# Designing a minibinder for release factor glutamine methyltransferase

Target, release factor glutamine methyltransferase: MTIDGLLAEAVAGLTATSDSPRLDAELLLAETLGRNRTWLRTWPEVTVEAPLATHFREQVARRAAGEPVAYLLGRTGFHAIDLAVTPATLIPRPETEELVERALELGGAAGADRARVLDIGTGSGAIALALAAARPNWTVTATDNSSAALAVAAANAAELGLERVELHAGDLFAGLTGPWELIVSNPPYIAADDPHLGAGDVGFEPRGALAAGPDGLDCLRRLAAEGPAHLVPGGWLLVEHGWDQGAAVPDLFTEAGLAEVATHRDLAGQERFTEGRRP

Starting binder: RKYLIRLNLVAENKDGEREQYDIEAEIEVPPGVTPEQAADDLLFEVIEEHGLKLTPEDLDEAEIEFERLR

Here is the predicted structure of the unmutated complex.
């Protein structure tokens, strides 16, 4: 069957489960053929060998059943880098790219081209590796309590030539000796009973990366309470949170003695990140 | 998610002449897609707009650079 025949078949099978059936099909076929999407469009009449067509159809069937494209490819784009991902890690979110941009501003505003930066709950390494790629002179430490996630982060660091990023196994600040100019985290912040935990791509992701107790604030409370002691004076704590946590998280930061507490919105207008400075 | 994409491509144009195309454009990159993967749409638009005739080698030698915008 030709490339355009396989793509048309796949699009028809994906319409019910994907918001982007053509893009999904093209990504899966390009990966299967070891080509880019431009190649598929330039020579759509090329016949695909039967073993490759079979593999592609199997990938399309898994996608049709709801499996995220990022897990099927084993990779996803994030900020300015490409990351390996597995079901042991959260698939990095577009709003977290805005968190990275804010982190770059805060670290730069301190006048330090050699900032020490901590990423807590690093997952695939998304935040830490994006920061390290953008700031060659920053010293970045990334921690996660999942050894499976840290294995993915290590593989990503190696592939990107960013092995200078220090990876640490531990729960939040356990075993770490600060201080840092910047502490960044995308922690789990979803309430344990939230029905969205079972919906769509989220249902395939690790629950420990998503859920944070009955009100979703268990991890955010600990970050707010413990984080300031790990900052230099003038250092920043920056955390992602849910759209409905834009009152609670600033209160936690203020109660912890942080100054200049501010909440930022993502591109969809939802309150998403809160920052605070250690006086 | 916006990126500045720079493409360099050498290919045969619709008049049969081999020319170099240097294209800069701002593009929106979908979630979960790399800038390189999204730049494929731009590269194909350039190919169609100029009626370019590519060999597989021409495509392999195409260069894509990207820079995240704010």
């Amino acid at each position: 069957m030709t490339i355009d025949g396989l793509l048309a078949e796949a699009v028809a099978g994906l319409t019910a489960t994907s918001d982007s059936p053509r893009l999904d099909a093209e990504l899966l076929l390009a990966e299967t053929l070891g080509r880019n999407r431009t190649w598929l469009r330039t020579w759509p009449e090329v016949t695909v060998e039967a073993p490759l067509a079979t593999h592609f159809r199997e990938q399309v069937a898994r996608r049709a059943a709801g499996e995220p494209v990022a897990y099927l490819l084993g990779r996803t784009g994030f900020h300015a880098i490409d990351l390996a991902v597995t079901p042991a890690t959260l698939i990095p979110r577009p709003e977290t790219e805005e968190l990275v941009e804010r982190a770059l501003e805060l670290g730069g505003a301190a006048g330090a081209d050699r900032a020490r930066v901590l990423d807590i709950g690093t997952g695939s390494g998304a935040i830490a590796l994006a920061l390290a790629a953008a700031r060659p002179n920053w010293t970045v430490t990334a921690t996660d309590n999942s050894s499976a996630a840290l294995a993915v982060a290590a593989a990503n660091a190696a592939e990107l030539g960013l092995e200078r990023v220090e990876l640490h196994a531990g729960d939040l600040f356990a075993g770490l000796t600060g201080p840092w100019e910047l502490i960044v985290s995308n922690p789990p912040y979803i309430a344990a009973d939230d029905p969205h935990l079972g919906a769509g791509d989220v249902g395939f992701e690790p629950r420990g990366a998503l859920a944070a107790g009955p009100d979703g604030l268990d991890c955010l409370r600990r970050l707010a309470a413990e984080g300031p002691a790990h900052l230099v004076p003038g250092g920043w704590l920056l955390v992602e949170h849910g759209w409905d946590q834009g009152a609670a998280v600033p209160d936690l930061f203020t109660e912890a003695g942080l100054a200049e507490v501010a909440t930022h919105r993502d591109l969809a207008g939802q309150e998403r990140f809160t920052e605070g400075r250690r006086p | 998610r916006k990126y500045l994409i720079r493409l360099n491509l050498v290919a045969e144009n619709k008049d049969g002449e081999r020319e170099q195309y240097d294209i800069e454009a701002e593009i929106e990159v979908p979630p979960g897609v790399t800038p390189e993967q999204a730049a494929d749409d731009l590269l194909f638009e350039v190919i169609e707009e100029h009626g370019l005739k590519l060999t597989p080698e021409d495509l392999d030698e195409a260069e894509i650079e990207f820079e995240r915008l704010r």

All structures and outcomes here come from computed predictions, not from measurements.

## Strand 3, helix 1 and their neighbours

Q: Is the design with F44M, I47V and R68Y predicted to be a poorer binder than the start?

A: No, it is predicted to be equivalent, so the start remains the working design. On binder strand 3, Tyr68 gives up salt bridges to target Glu97, Glu98 and Glu101 and lies against His79 and Ala80. On binder helix 1, Met44 adds contact with target Thr38, while Val47 has no stable partner.

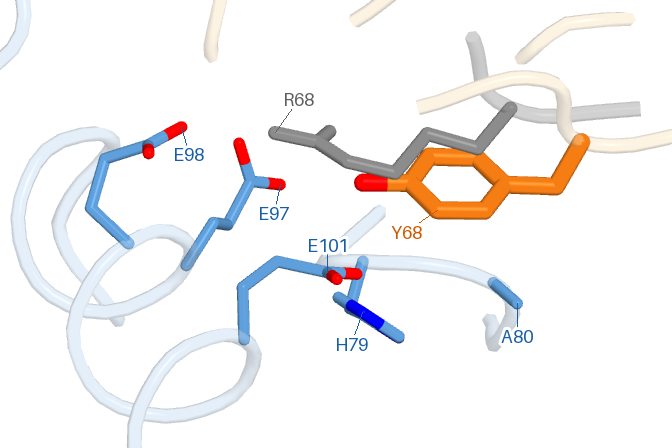
R68Y beside target His79, Ala80 and Glu101, with the old side chain gray, the new one orange and target residues blue. The close-ups each come from a single predicted structure, whose polar contacts are dashed; the text goes by what most predictions agree on, which may be fewer bonds.

Q: What is the expected binding outcome of P31G, D40T and D41Q relative to the working design?

A: Likely greatly impaired, with no reliable pose. Originally, binder Pro31 touches target Pro94, binder Asp40 hydrogen-bonds to target Arg37 and Thr38, and binder Asp41 pairs with target Arg37 and Arg41. Removing two acids beside these arginines is a plausible cause.

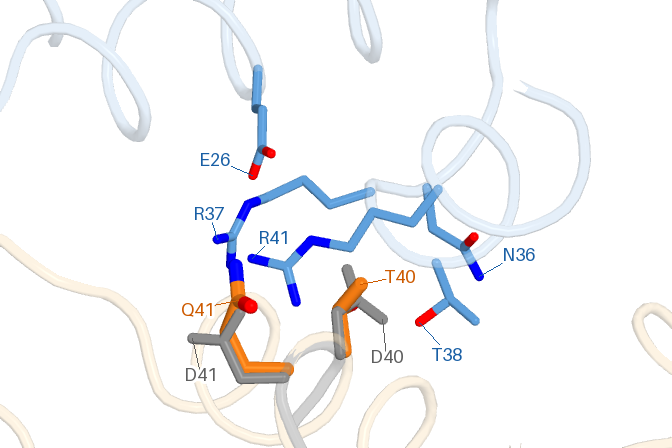
D40T and D41Q, overlaid on the working design's pose, near target Arg37, Thr38 and Arg41.

Q: What's the predicted binding outcome of P35L?

A: No meaningful shift, and it is not kept. In binder helix 1, Pro35 only grazes target His79, whereas leucine meets target Ala80 and hydrogen-bonds through its backbone to Asp82. Extra contacts need not make a better design.

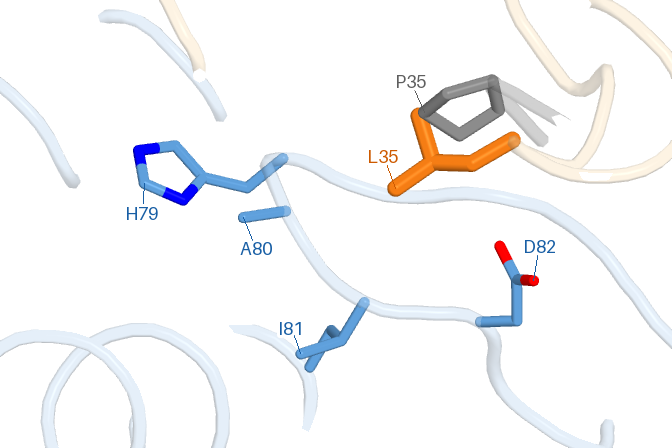
P35L near target His79, Ala80 and Asp82.

Q: Do R1K, T34Y and F44S give a poorer predicted binder?

A: Yes, a poorer one in the model, and its placement is uncertain. The mutations alter the binder side chains facing target Glu97, Asp82 and Arg41, respectively. Serine may be too small to replace phenylalanine's packing, but the effects cannot be separated.

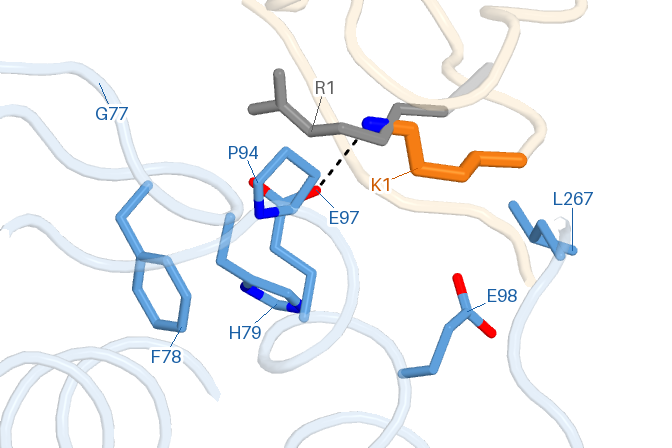
R1K near target His79, Glu97 and Glu98.

## Helix 2 and the polar contacts

Q: How is binding expected to change with T55F, P56I and L59F?

A: It is likely much impaired, and no dependable pose emerges. In the working design, Pro56 and Leu59 of helix 2 rest on target Trp43, with the leucine also reaching Thr38 and Trp39. Larger side chains may crowd this aromatic patch.

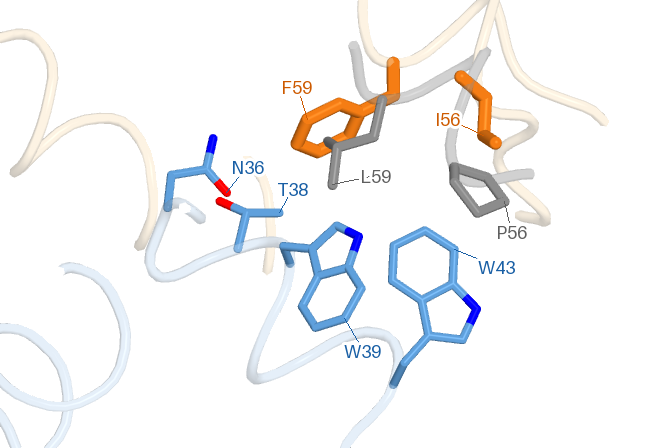
L59F and P56I near target Thr38, Trp39 and Trp43.

Q: What's the modelled binding outcome of R68E?

A: A large reduction, with no trustworthy pose. Binder Arg68 pairs with target Glu97, Glu98 and Glu101, so a glutamate here probably turns attraction into repulsion.

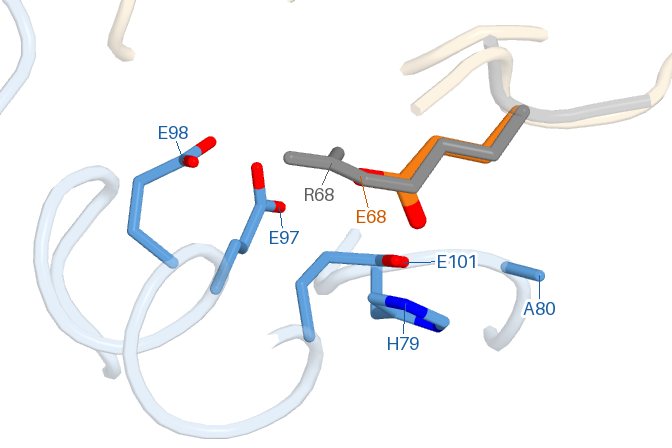
R68E, overlaid on the working design's pose, near target Glu97, Glu98 and Glu101.

Q: Is the design with T34H, Q37E and F44D expected to bind more poorly?

A: Yes, it is predicted to bind far more poorly, and its contacts are uncertain. Binder Phe44 originally lies against target Arg41. An acid might seem a natural partner for arginine, but lost packing could outweigh the attraction. The other two mutations may also contribute.

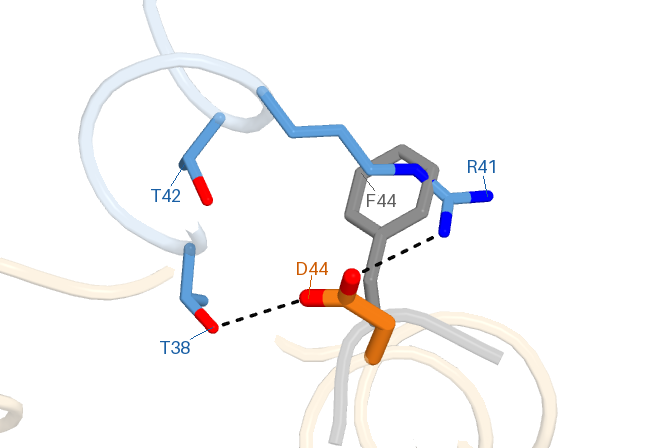
F44D near target Thr38, Arg41 and Thr42.

Q: What binding outcome should we expect from R1Y, V33T and D40E?

A: Likely severely impaired, without a credible pose. Tyrosine cannot make binder Arg1's salt bridge to target Glu97. Glutamate keeps binder Asp40's charge but may be too long for its hydrogen bonds to target Arg37 and Thr38. Neither explanation is tested alone.

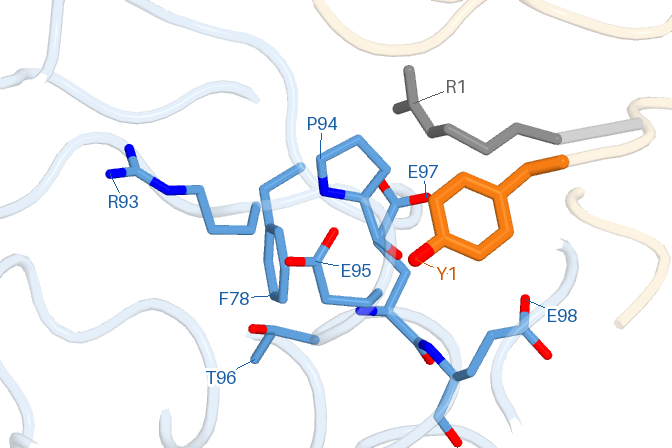
R1Y, overlaid on the working design's pose, near target Pro94, Glu97 and Glu98.

## Around target His79 and Ala80

Q: What's the predicted binding outcome of R68Y alone?

A: An improvement, and this becomes the working design. Binder Tyr68 trades the salt bridges for packing on target His79 and Ala80, while binder Arg1 gains contact with target Gly77 and His79, including a hydrogen bond to the latter's backbone. A neutral ring seems to suit this patch. In the first design, F44M, I47V or their combination apparently masks the benefit.

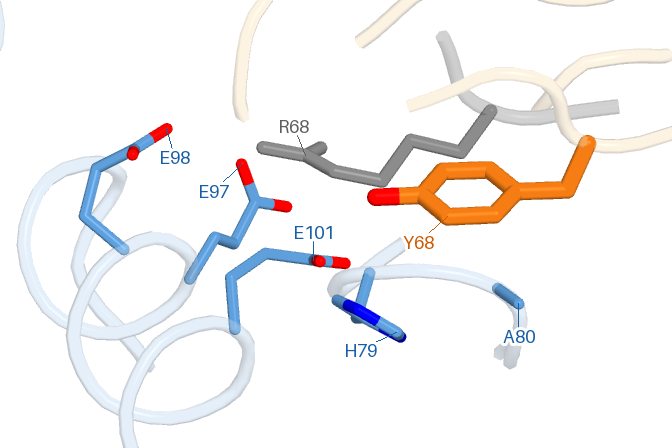
R68Y near target His79, Ala80, Glu97, Glu98 and Glu101.

Q: Does adding Y3F, P35L and F44M make a poorer predicted binder?

A: No, a better predicted binder, and all three are carried forward. Binder Phe3, on strand 1, loses a hydrogen bond to target His79 but touches Ala80. Binder Leu35 engages target Asp82, and flexible Met44 spreads across target Arg37, Thr38 and Arg41, although binder Asp41 loses its salt bridge to that last arginine. Broader packing may explain the gain, but no single mutation can take the credit.

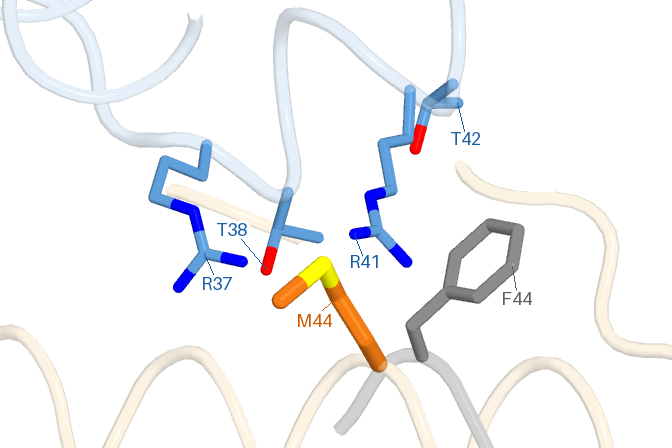
F44M near target Arg37, Thr38 and Arg41.

## Helix 2 and the preceding loop

Q: What is the expected binding outcome of E57A relative to this working design?

A: Likely comparable, so it is left out. Neither glutamate nor alanine at this binder helix 2 position makes lasting contact with the target.

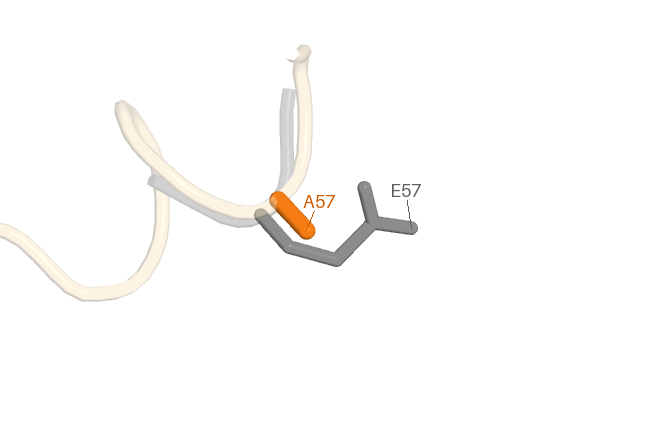
E57A, with no target residue close enough to draw.

Q: What's the computed binding outcome of G51K?

A: No meaningful shift, and glycine stays. This binder loop position has no steady partner before or after. Elsewhere, binder Arg70 loses its salt bridge to target Glu101 at no evident cost.

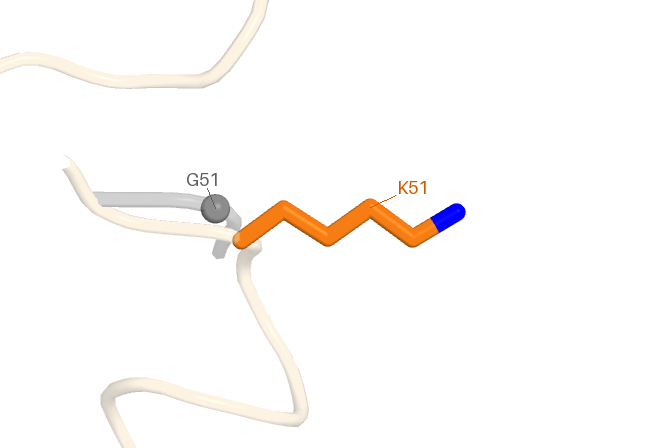
G51K, with no target residue within drawing range.

Q: Is the P56W design predicted to be a poorer binder?

A: No, it is modelled as equivalent, and proline stays. Binder Trp56 keeps the contact with target Trp43 and adds Arg35 and Trp39. The contacts do not explain why this brings no gain.

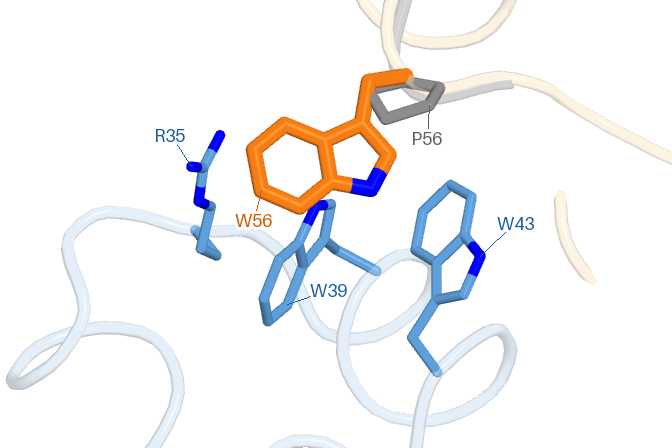
P56W near target Arg35, Trp39 and Trp43.

## The chain ends and the helical face

Q: How should we expect R1Y, D41L and L43K to affect binding?

A: It is likely greatly impaired. Binder Tyr1 still touches target Glu97 but forms no salt bridge, and binder Leu41 cannot pair with target Arg37. Binder Lys43 only brushes target Thr38 and brings positive charge toward a basic patch. Any of these could contribute.

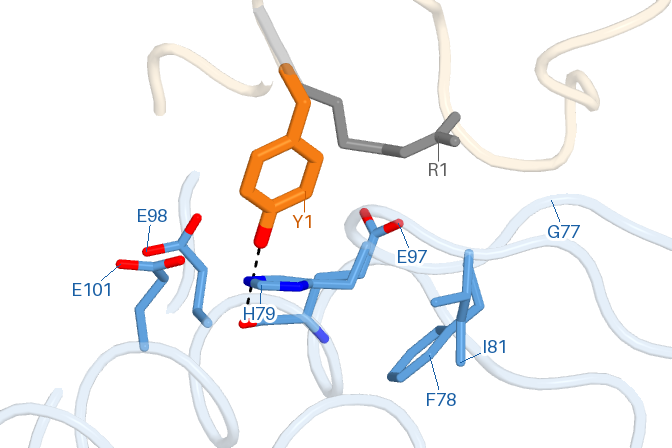
R1Y near target Gly77, His79 and Glu97.

Q: What's the predicted binding outcome of R1V?

A: No meaningful shift, so arginine stays. Binder Val1 retains packing on target His79 but loses the hydrogen bond there and the salt bridge to Glu97. That bridge therefore looks dispensable, suggesting that the previous design suffers from its helix 1 mutations or from tyrosine's bulk.

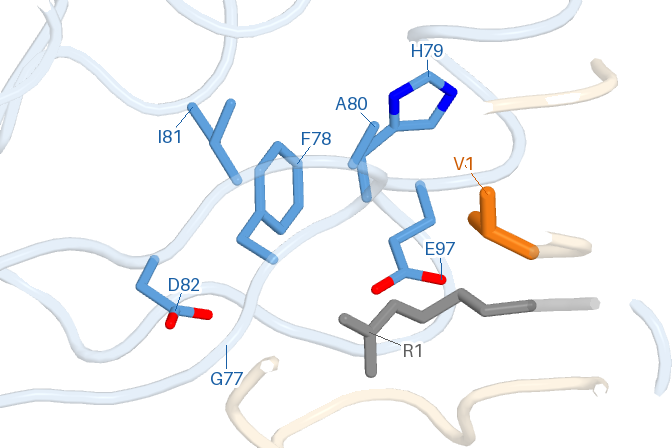
R1V near target Gly77, His79 and Glu97.

Q: Do L43F, L59F and Y68F make a poorer binder in the model?

A: Yes, a poorer predicted binder. Binder Phe43 still meets target Thr38, and binder Phe59 adds target Asn36 and Trp43. However, binder Phe68 lacks the hydroxyl that, in the working design, hydrogen-bonds to target His79 and Glu101, and binder Arg70 loses its salt bridge. The missing hydroxyl or crowding by the new rings may be responsible.

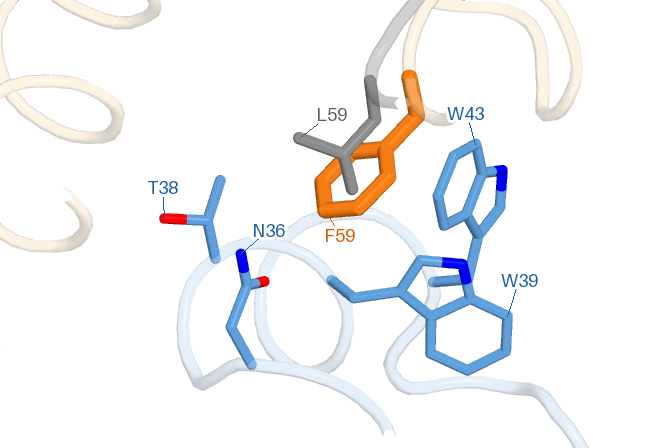
L59F near target Asn36, Thr38, Trp39 and Trp43.

## The whole interface

The best design carries Y3F, P35L, F44M and R68Y. It is predicted to bind far better than the start, with a confidently modelled interface.

Final binder: RKFLIRLNLVAENKDGEREQYDIEAEIEVPPGVTLEQAADDLLMEVIEEHGLKLTPEDLDEAEIEFEYLR

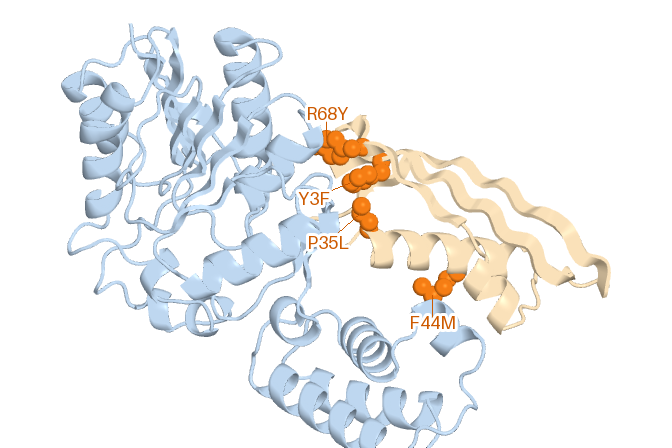
The final complex, with the target pale blue, the binder pale orange and side chains that differ from the start as orange spheres.

Against target Arg37, Thr38 and Arg41, the predictions favor short acids at binder positions 40 and 41, supported by nonpolar Leu43 and Met44. Beside target Trp39 and Trp43, they favor keeping binder Leu59, while position 56 accepts proline or tryptophan. Around target His79, Ala80 and Asp82, they favor binder Tyr68, with its ring and probably its hydroxyl, alongside Phe3 and Leu35. Binder position 1 accepts arginine or valine.

The clearest thing to avoid is an acid at binder position 68, facing the target's glutamates. The predictions also disfavor replacing binder Asp40 or Asp41, putting a small polar residue at 44, or enlarging Leu59, although those lessons come only from combined mutations.